# Side-chain replacements in a minibinder against a phycobilisome protein

A phenylalanine on a helix of the target, a phycobilisome protein from Cyanophyceae, lay at the heart of the binding site. An 85-residue minibinder surrounded it with side chains from its fourth and fifth helices and the loop between them.

Target sequence: MFKQLTRLANEADGRFASPSELKFLKDYLETVETRMSAYSKVRDAETTITEKLGATLQSQSPYIFQKGKQDYSAVCQRDRQHVLRISATSMLFDDLDSLREGFLLWYRTIIKAFRDEKASQATYKVLPKIVNEHLTPEEAKLMQPALELDKSILGE

Starting binder sequence: MRWREFIEEIFEEDFDDNSEILDYIIKGGGKGVRRSARGLKKVLEKLQQRFWDKEMDDEELKALFFILKDSIKFLISAAFKRKEK

Every structure and binding outcome described here was predicted by computation, not measured. Each step made one replacement in the template, meaning the best binder so far.

Step 1. Binder methionine 56, in the connecting loop, was changed to alanine. Its side chain had rested against target Tyr39, Leu92 and Phe93. Against the target, the variant was predicted to perform better than the starting design, and it became the template. Ala56 kept the backbone hydrogen bonds to target Tyr39 and Arg43, while binder Phe51 took over the contacts with Leu92 and Phe93. Target Arg85 exchanged a salt bridge with binder Glu55 for a backbone hydrogen bond with binder Trp52. The smaller residue probably let its neighbours settle closer.

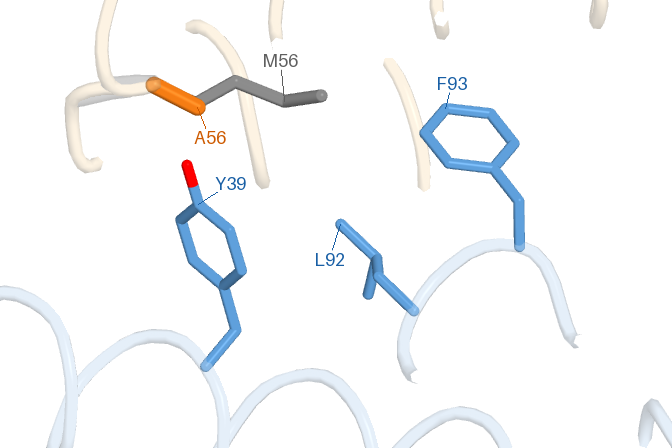
Methionine 56 to alanine, with the old side chain in gray, the new one in orange, and target Tyr39, Leu92 and Phe93 in blue. These views use one predicted model apiece and draw its polar contacts as dashes; the text follows the consensus of the predictions, so the two can differ.

Step 2. Binder lysine 41, which lay in helix 4 against target Phe2, Leu5 and Thr6, was changed to leucine. With leucine in place, the binder outperformed the template in the prediction, and the replacement was kept. Leu41 touched the same residues, and binder Arg38 gained hydrogen bonds to target Asn10 and the backbone of Ala9. Leucine presumably suited this largely nonpolar patch because it covered it without bringing a charge.

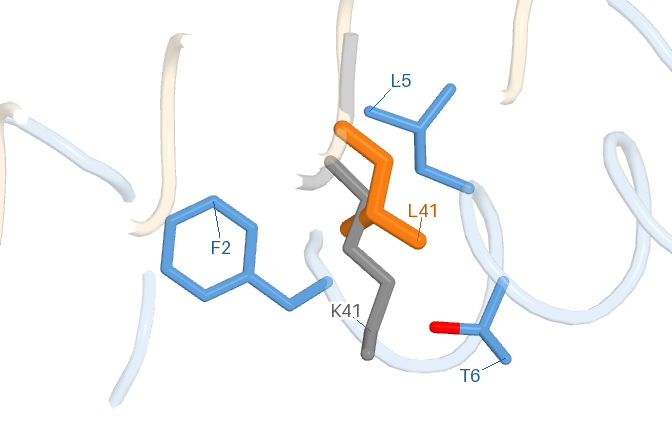
Lysine 41 to leucine, beside target Phe2, Leu5 and Thr6.

Step 3. Binder lysine 54, a loop residue that only grazed target Arg85, was changed to tyrosine. According to the model, this likely diminished binding, so lysine stayed. The ring lay against target Arg43 and Arg85, but binder Leu61 and Leu64 both lost contact with target Met36. Accommodating it may have cost more useful packing along helix 5.

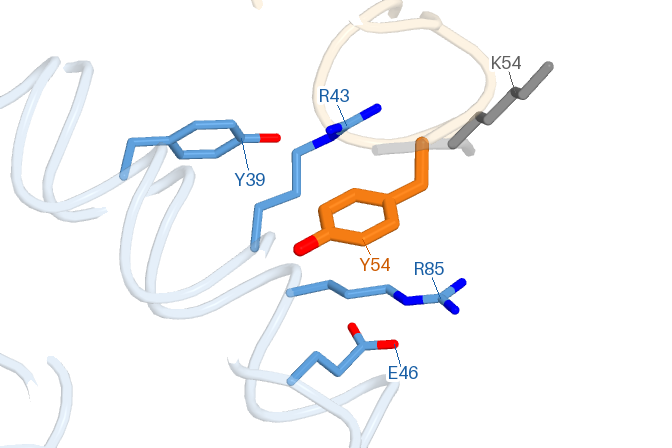
Lysine 54 to tyrosine, with target Tyr39, Arg43, Glu46 and Arg85.

Step 4. Binder alanine 79, in helix 5, was changed to tyrosine. It had scarcely reached target Ala17, Ser18 and Leu22. The variant was computed to perform better than the template and was carried forward. Tyr79 nestled against target Leu8, Ala12, Ala17 and Leu22, while binder Ile76 and Phe80 gained contacts with target Leu25 and Leu22, respectively. The ring apparently filled a nonpolar hollow that alanine had left vacant.

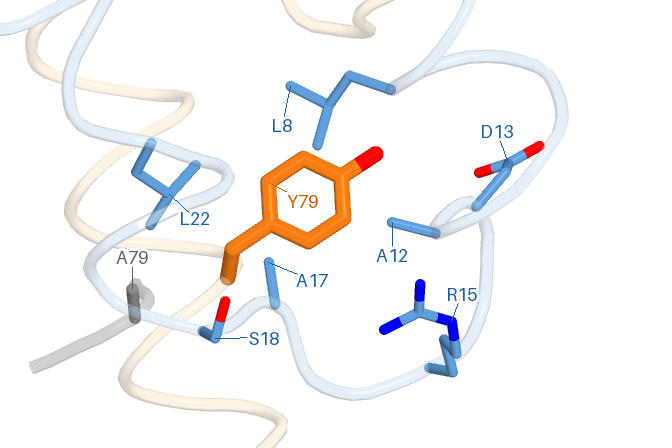
Alanine 79 to tyrosine, among target residues including Leu8, Ala12, Ala17 and Leu22.

Step 5. Binder glutamine 48, in helix 4, was changed to phenylalanine. It had touched target Phe2 and Phe93 and formed hydrogen bonds with Asp95 and Ser98. With phenylalanine in place, the modelled binder fell far below the template, and the replacement was dropped. The ring met the same residues without the hydrogen bonds, and the binder shifted, pulling its Ala37 away from target Leu8 and Ala9. This position seemed to need a polar tip despite its aromatic neighbours.

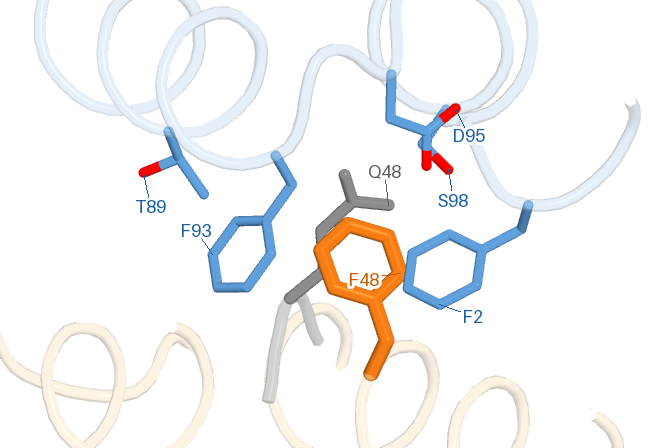
Glutamine 48 to phenylalanine, with target Phe2, Thr89, Phe93, Asp95 and Ser98.

Step 6. Binder arginine 34, in helix 3, was changed to glycine. Although it had formed a salt bridge with target Asp13 in the starting design, it had no consistent partner in the template. The model indicated that glycine likely diminished binding greatly, and arginine was retained. New hydrogen bonds joined the backbones of binder Gly34 and Val33 to those of target Ala12 and Arg15, but binder Tyr79 lost target Leu8 and Ala12. Glycine's flexibility may have let this segment rearrange at the tyrosine's expense.

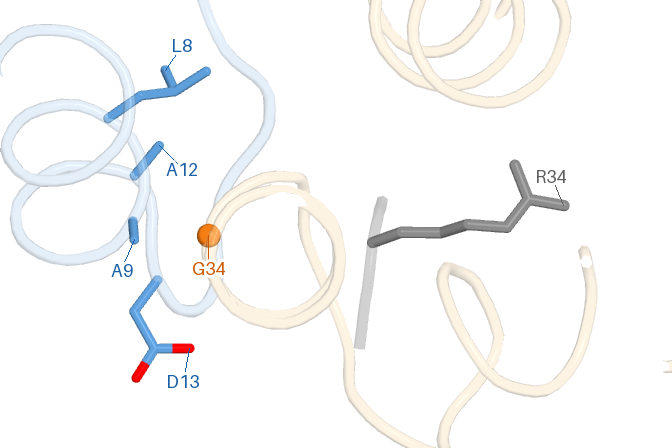
Arginine 34 to glycine near target Leu8, Ala9, Ala12 and Asp13, with the old binder laid onto the new pose.

Step 7. Binder alanine 37, which faced target Leu8 and Ala9 from helix 4, was changed to leucine. Against the target, the variant was predicted to perform far worse than the template and was discarded. Leucine touched the same pair, but binder Arg38 lost its hydrogen bond to Ala9, and binder Leu44 and Gln48 lost interactions with target Phe93 and Ser98. Extra bulk in a tight space probably wedged the helix outward.

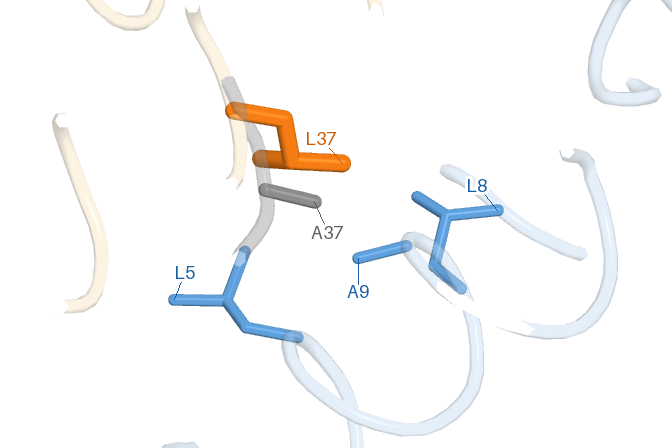
Alanine 37 to leucine, facing target Leu5, Leu8 and Ala9.

Step 8. Binder phenylalanine 65, in helix 5, was changed to lysine. Its ring had covered target Val32, Glu33 and Met36. With lysine in place, the binder underperformed the template by a wide computed margin, so phenylalanine remained. Binder Lys65 and Lys69 both formed salt bridges with Glu33, but the contact with Val32 disappeared. Surface charges are already well solvated by water, so pairing them probably could not repay the lost aromatic packing.

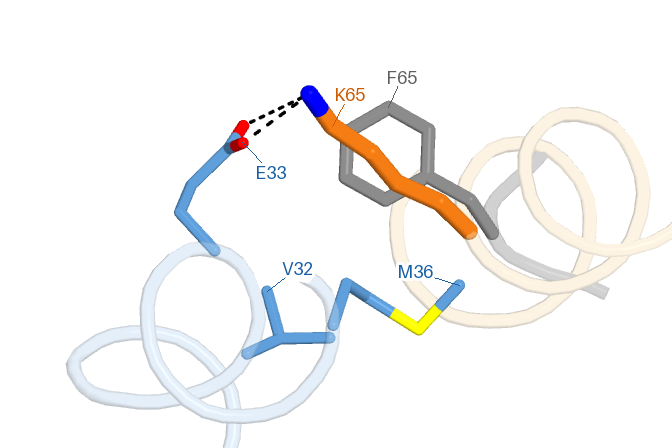
Phenylalanine 65 to lysine, beside target Val32, Glu33 and Met36.

Step 9. Binder glutamate 45, a helix 4 residue touching target Phe2, was changed to arginine. By the model's account, the charge reversal likely weakened binding, and it was not adopted. Arg45 still touched Phe2, and binder Arg35 gained contacts with target Gly14, Arg15 and Phe16. However, binder Arg38 lost its hydrogen bond to target Asn10, and binder Leu44 parted from target Phe93, suggesting a less favorable seating of the helix.

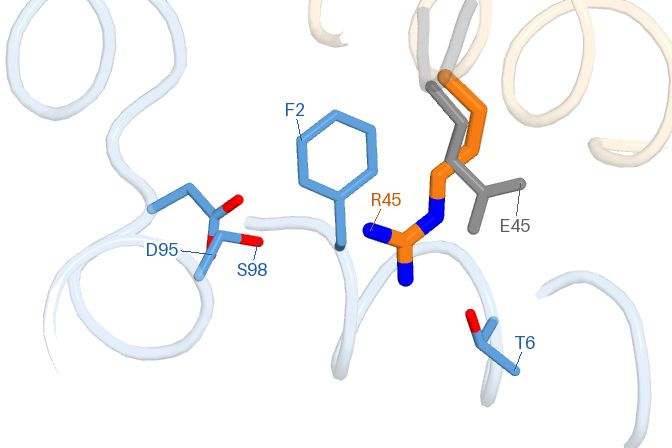
Glutamate 45 to arginine, with target Phe2, Thr6, Asp95 and Ser98.

Step 10. Binder phenylalanine 51, in helix 4, was changed to tryptophan. It had leaned on target Leu92 and Phe93. The variant was predicted to perform worse than the template and was set aside. Tryptophan reached no new partner, while binder Trp52 lost target Leu99 and binder Leu61 lost target Met36. The larger ring may have crowded a space that was already adequately filled.

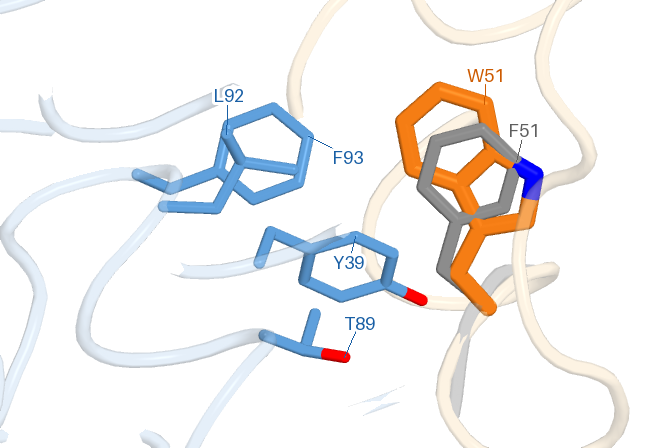
Phenylalanine 51 to tryptophan, near target Tyr39, Thr89, Leu92 and Phe93.

Step 11. Binder isoleucine 26, which sat in helix 2 without any lasting target contact, was changed to lysine. With lysine in place, the binder roughly matched the template in the prediction, and the template was left unchanged. Lysine did not engage the target either, which probably explained why so different a side chain mattered so little.

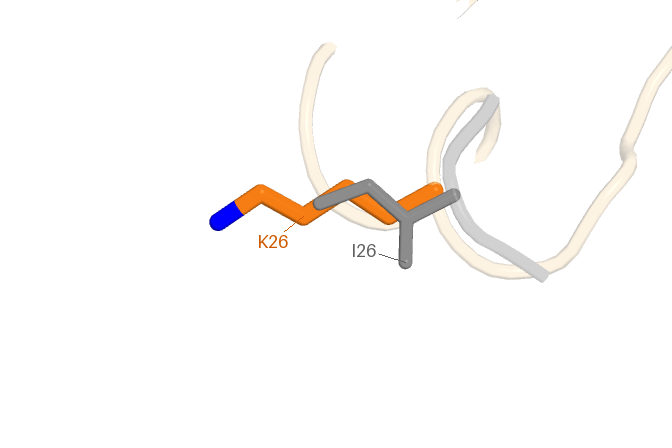
Isoleucine 26 to lysine, with no target residue close enough to be drawn.

Step 12. Binder glutamate 55, in the connecting loop, was changed to methionine. It had lain against target Arg43 and Arg85, close to the like charge of Glu46. The model pointed to a large loss of binding, and glutamate was kept. Methionine found no stable contact, and the binder shifted, losing the backbone hydrogen bond between its Trp52 and target Arg85. Attraction to the arginines had plausibly outweighed any repulsion from Glu46.

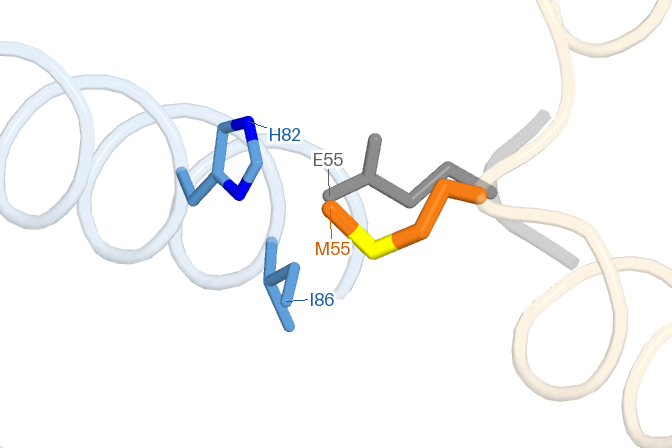
Glutamate 55 to methionine near target His82 and Ile86, with the old binder laid onto the new pose.

Step 13. Binder arginine 38, in helix 4, was changed to tryptophan. It had rested on target Ala9, hydrogen bonding to that residue's backbone and to Asn10. The variant's computed performance was far worse than the template's, and it went no further. Tryptophan still touched Ala9 but made neither bond, while binder Arg34 regained its salt bridge with target Asp13. The hydrogen bonds from arginine's long, flexible side chain appeared to be worth more than that gain.

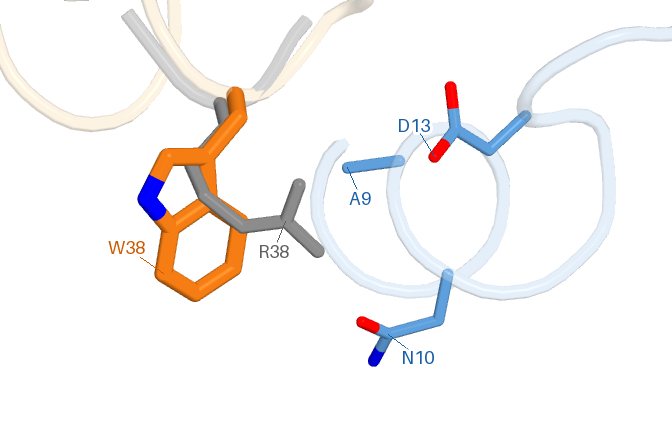
Arginine 38 to tryptophan, beside target Ala9, Asn10 and Asp13.

Step 14. Binder lysine 69, which touched target Leu29 from helix 5, was changed to phenylalanine. With phenylalanine in place, the binder was predicted to be about level with the template, so lysine stayed. The ring simply inherited the Leu29 contact. The hydrocarbon portion of lysine had perhaps served that purpose equally well.

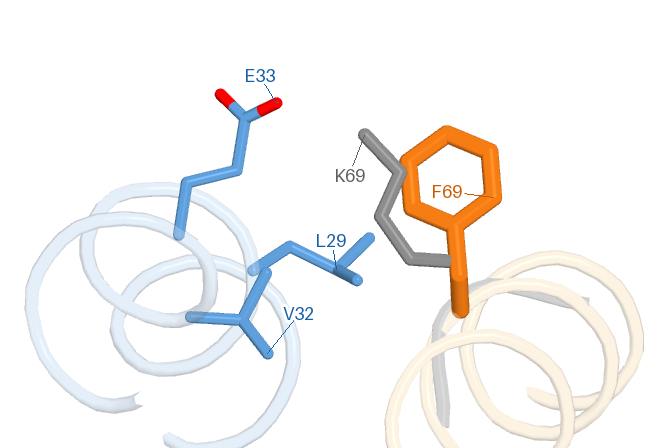
Lysine 69 to phenylalanine, with target Leu29, Val32 and Glu33.

Step 15. Binder glutamate 55, the loop residue beside target Arg43 and Arg85, was changed to tyrosine. According to the model, this likely diminished binding severely, and the template stood. The binder adopted a different pose in which Tyr55 merely brushed target Met36 and Ser37. Since both methionine and tyrosine had moved the binder, the negative charge probably helped to position the loop.

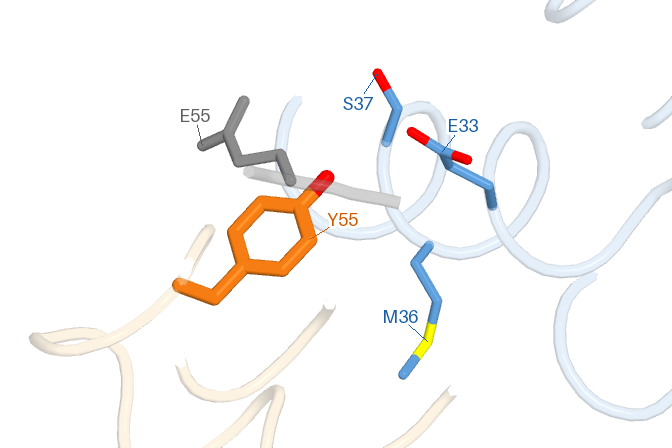
Glutamate 55 to tyrosine near target Glu33, Met36 and Ser37, with the old binder laid onto the new pose.

Step 16. Binder aspartate 57, a loop residue in glancing contact with target Arg43, was changed to tyrosine. Against the target, the variant was predicted to perform far worse than the template and was rejected. Tyrosine likewise only skimmed Arg43, and binder Phe51 gained a backbone hydrogen bond with target Arg85. These contacts did not explain the decline.

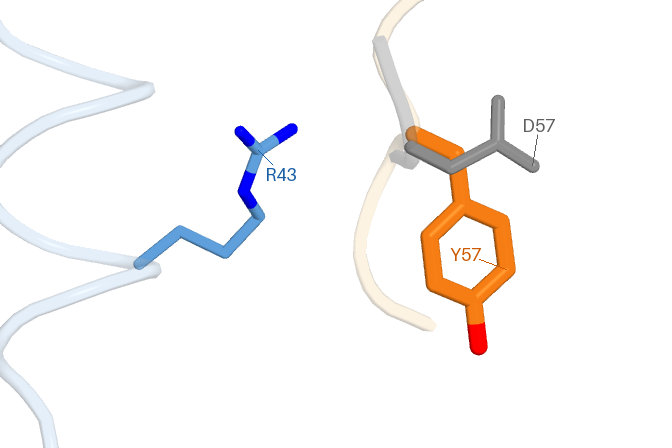
Aspartate 57 to tyrosine, beside target Arg43.

The best design was therefore the template from step 4, which combined methionine 56 to alanine, lysine 41 to leucine and alanine 79 to tyrosine. It was predicted to perform far better than the starting binder, and its interface was modelled with confidence.

Final binder sequence: MRWREFIEEIFEEDFDDNSEILDYIIKGGGKGVRRSARGLLKVLEKLQQRFWDKEADDEELKALFFILKDSIKFLISAYFKRKEK

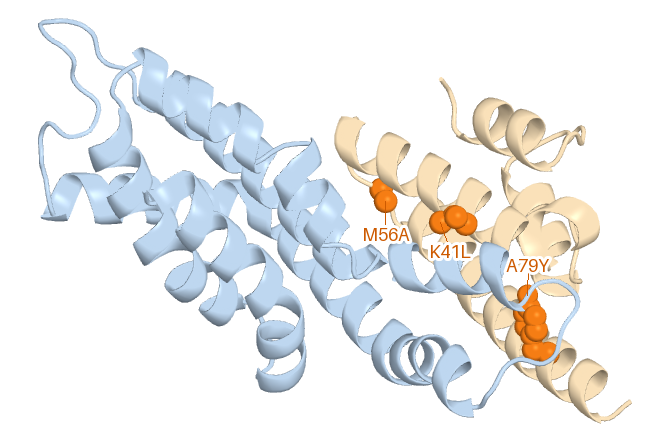
The final complex, with the target in pale blue, the binder in pale orange and the side chains that differ from the start as orange spheres.

Overall, the predictions favored a broad nonpolar face on binder helices 4 and 5, with each side chain sized to its space. Leu41 and Leu44 covered target Phe2, Phe51 met target Leu92 and Phe93, and Trp52 lay among target Ile86, Leu99 and Phe103. Aromatic rings were preferred at binder position 65, over target Val32 and Met36, and at position 79, between target Leu8 and Leu22. Positions 37 and 56 fared better with alanine than with the larger residues examined.

The predictions also favored specific polar partners around that face: binder Arg38 for target Ala9 and Asn10, Gln48 for target Asp95 and Ser98, and Glu55 for target Arg43 and Arg85. They disfavored replacing these with hydrophobic or aromatic residues, as well as tyrosine at binder positions 54 and 57, glycine at 34, arginine at 45 and tryptophan at 51. New contacts tended to help when they filled vacant space and left the surrounding packing and hydrogen bonds largely intact.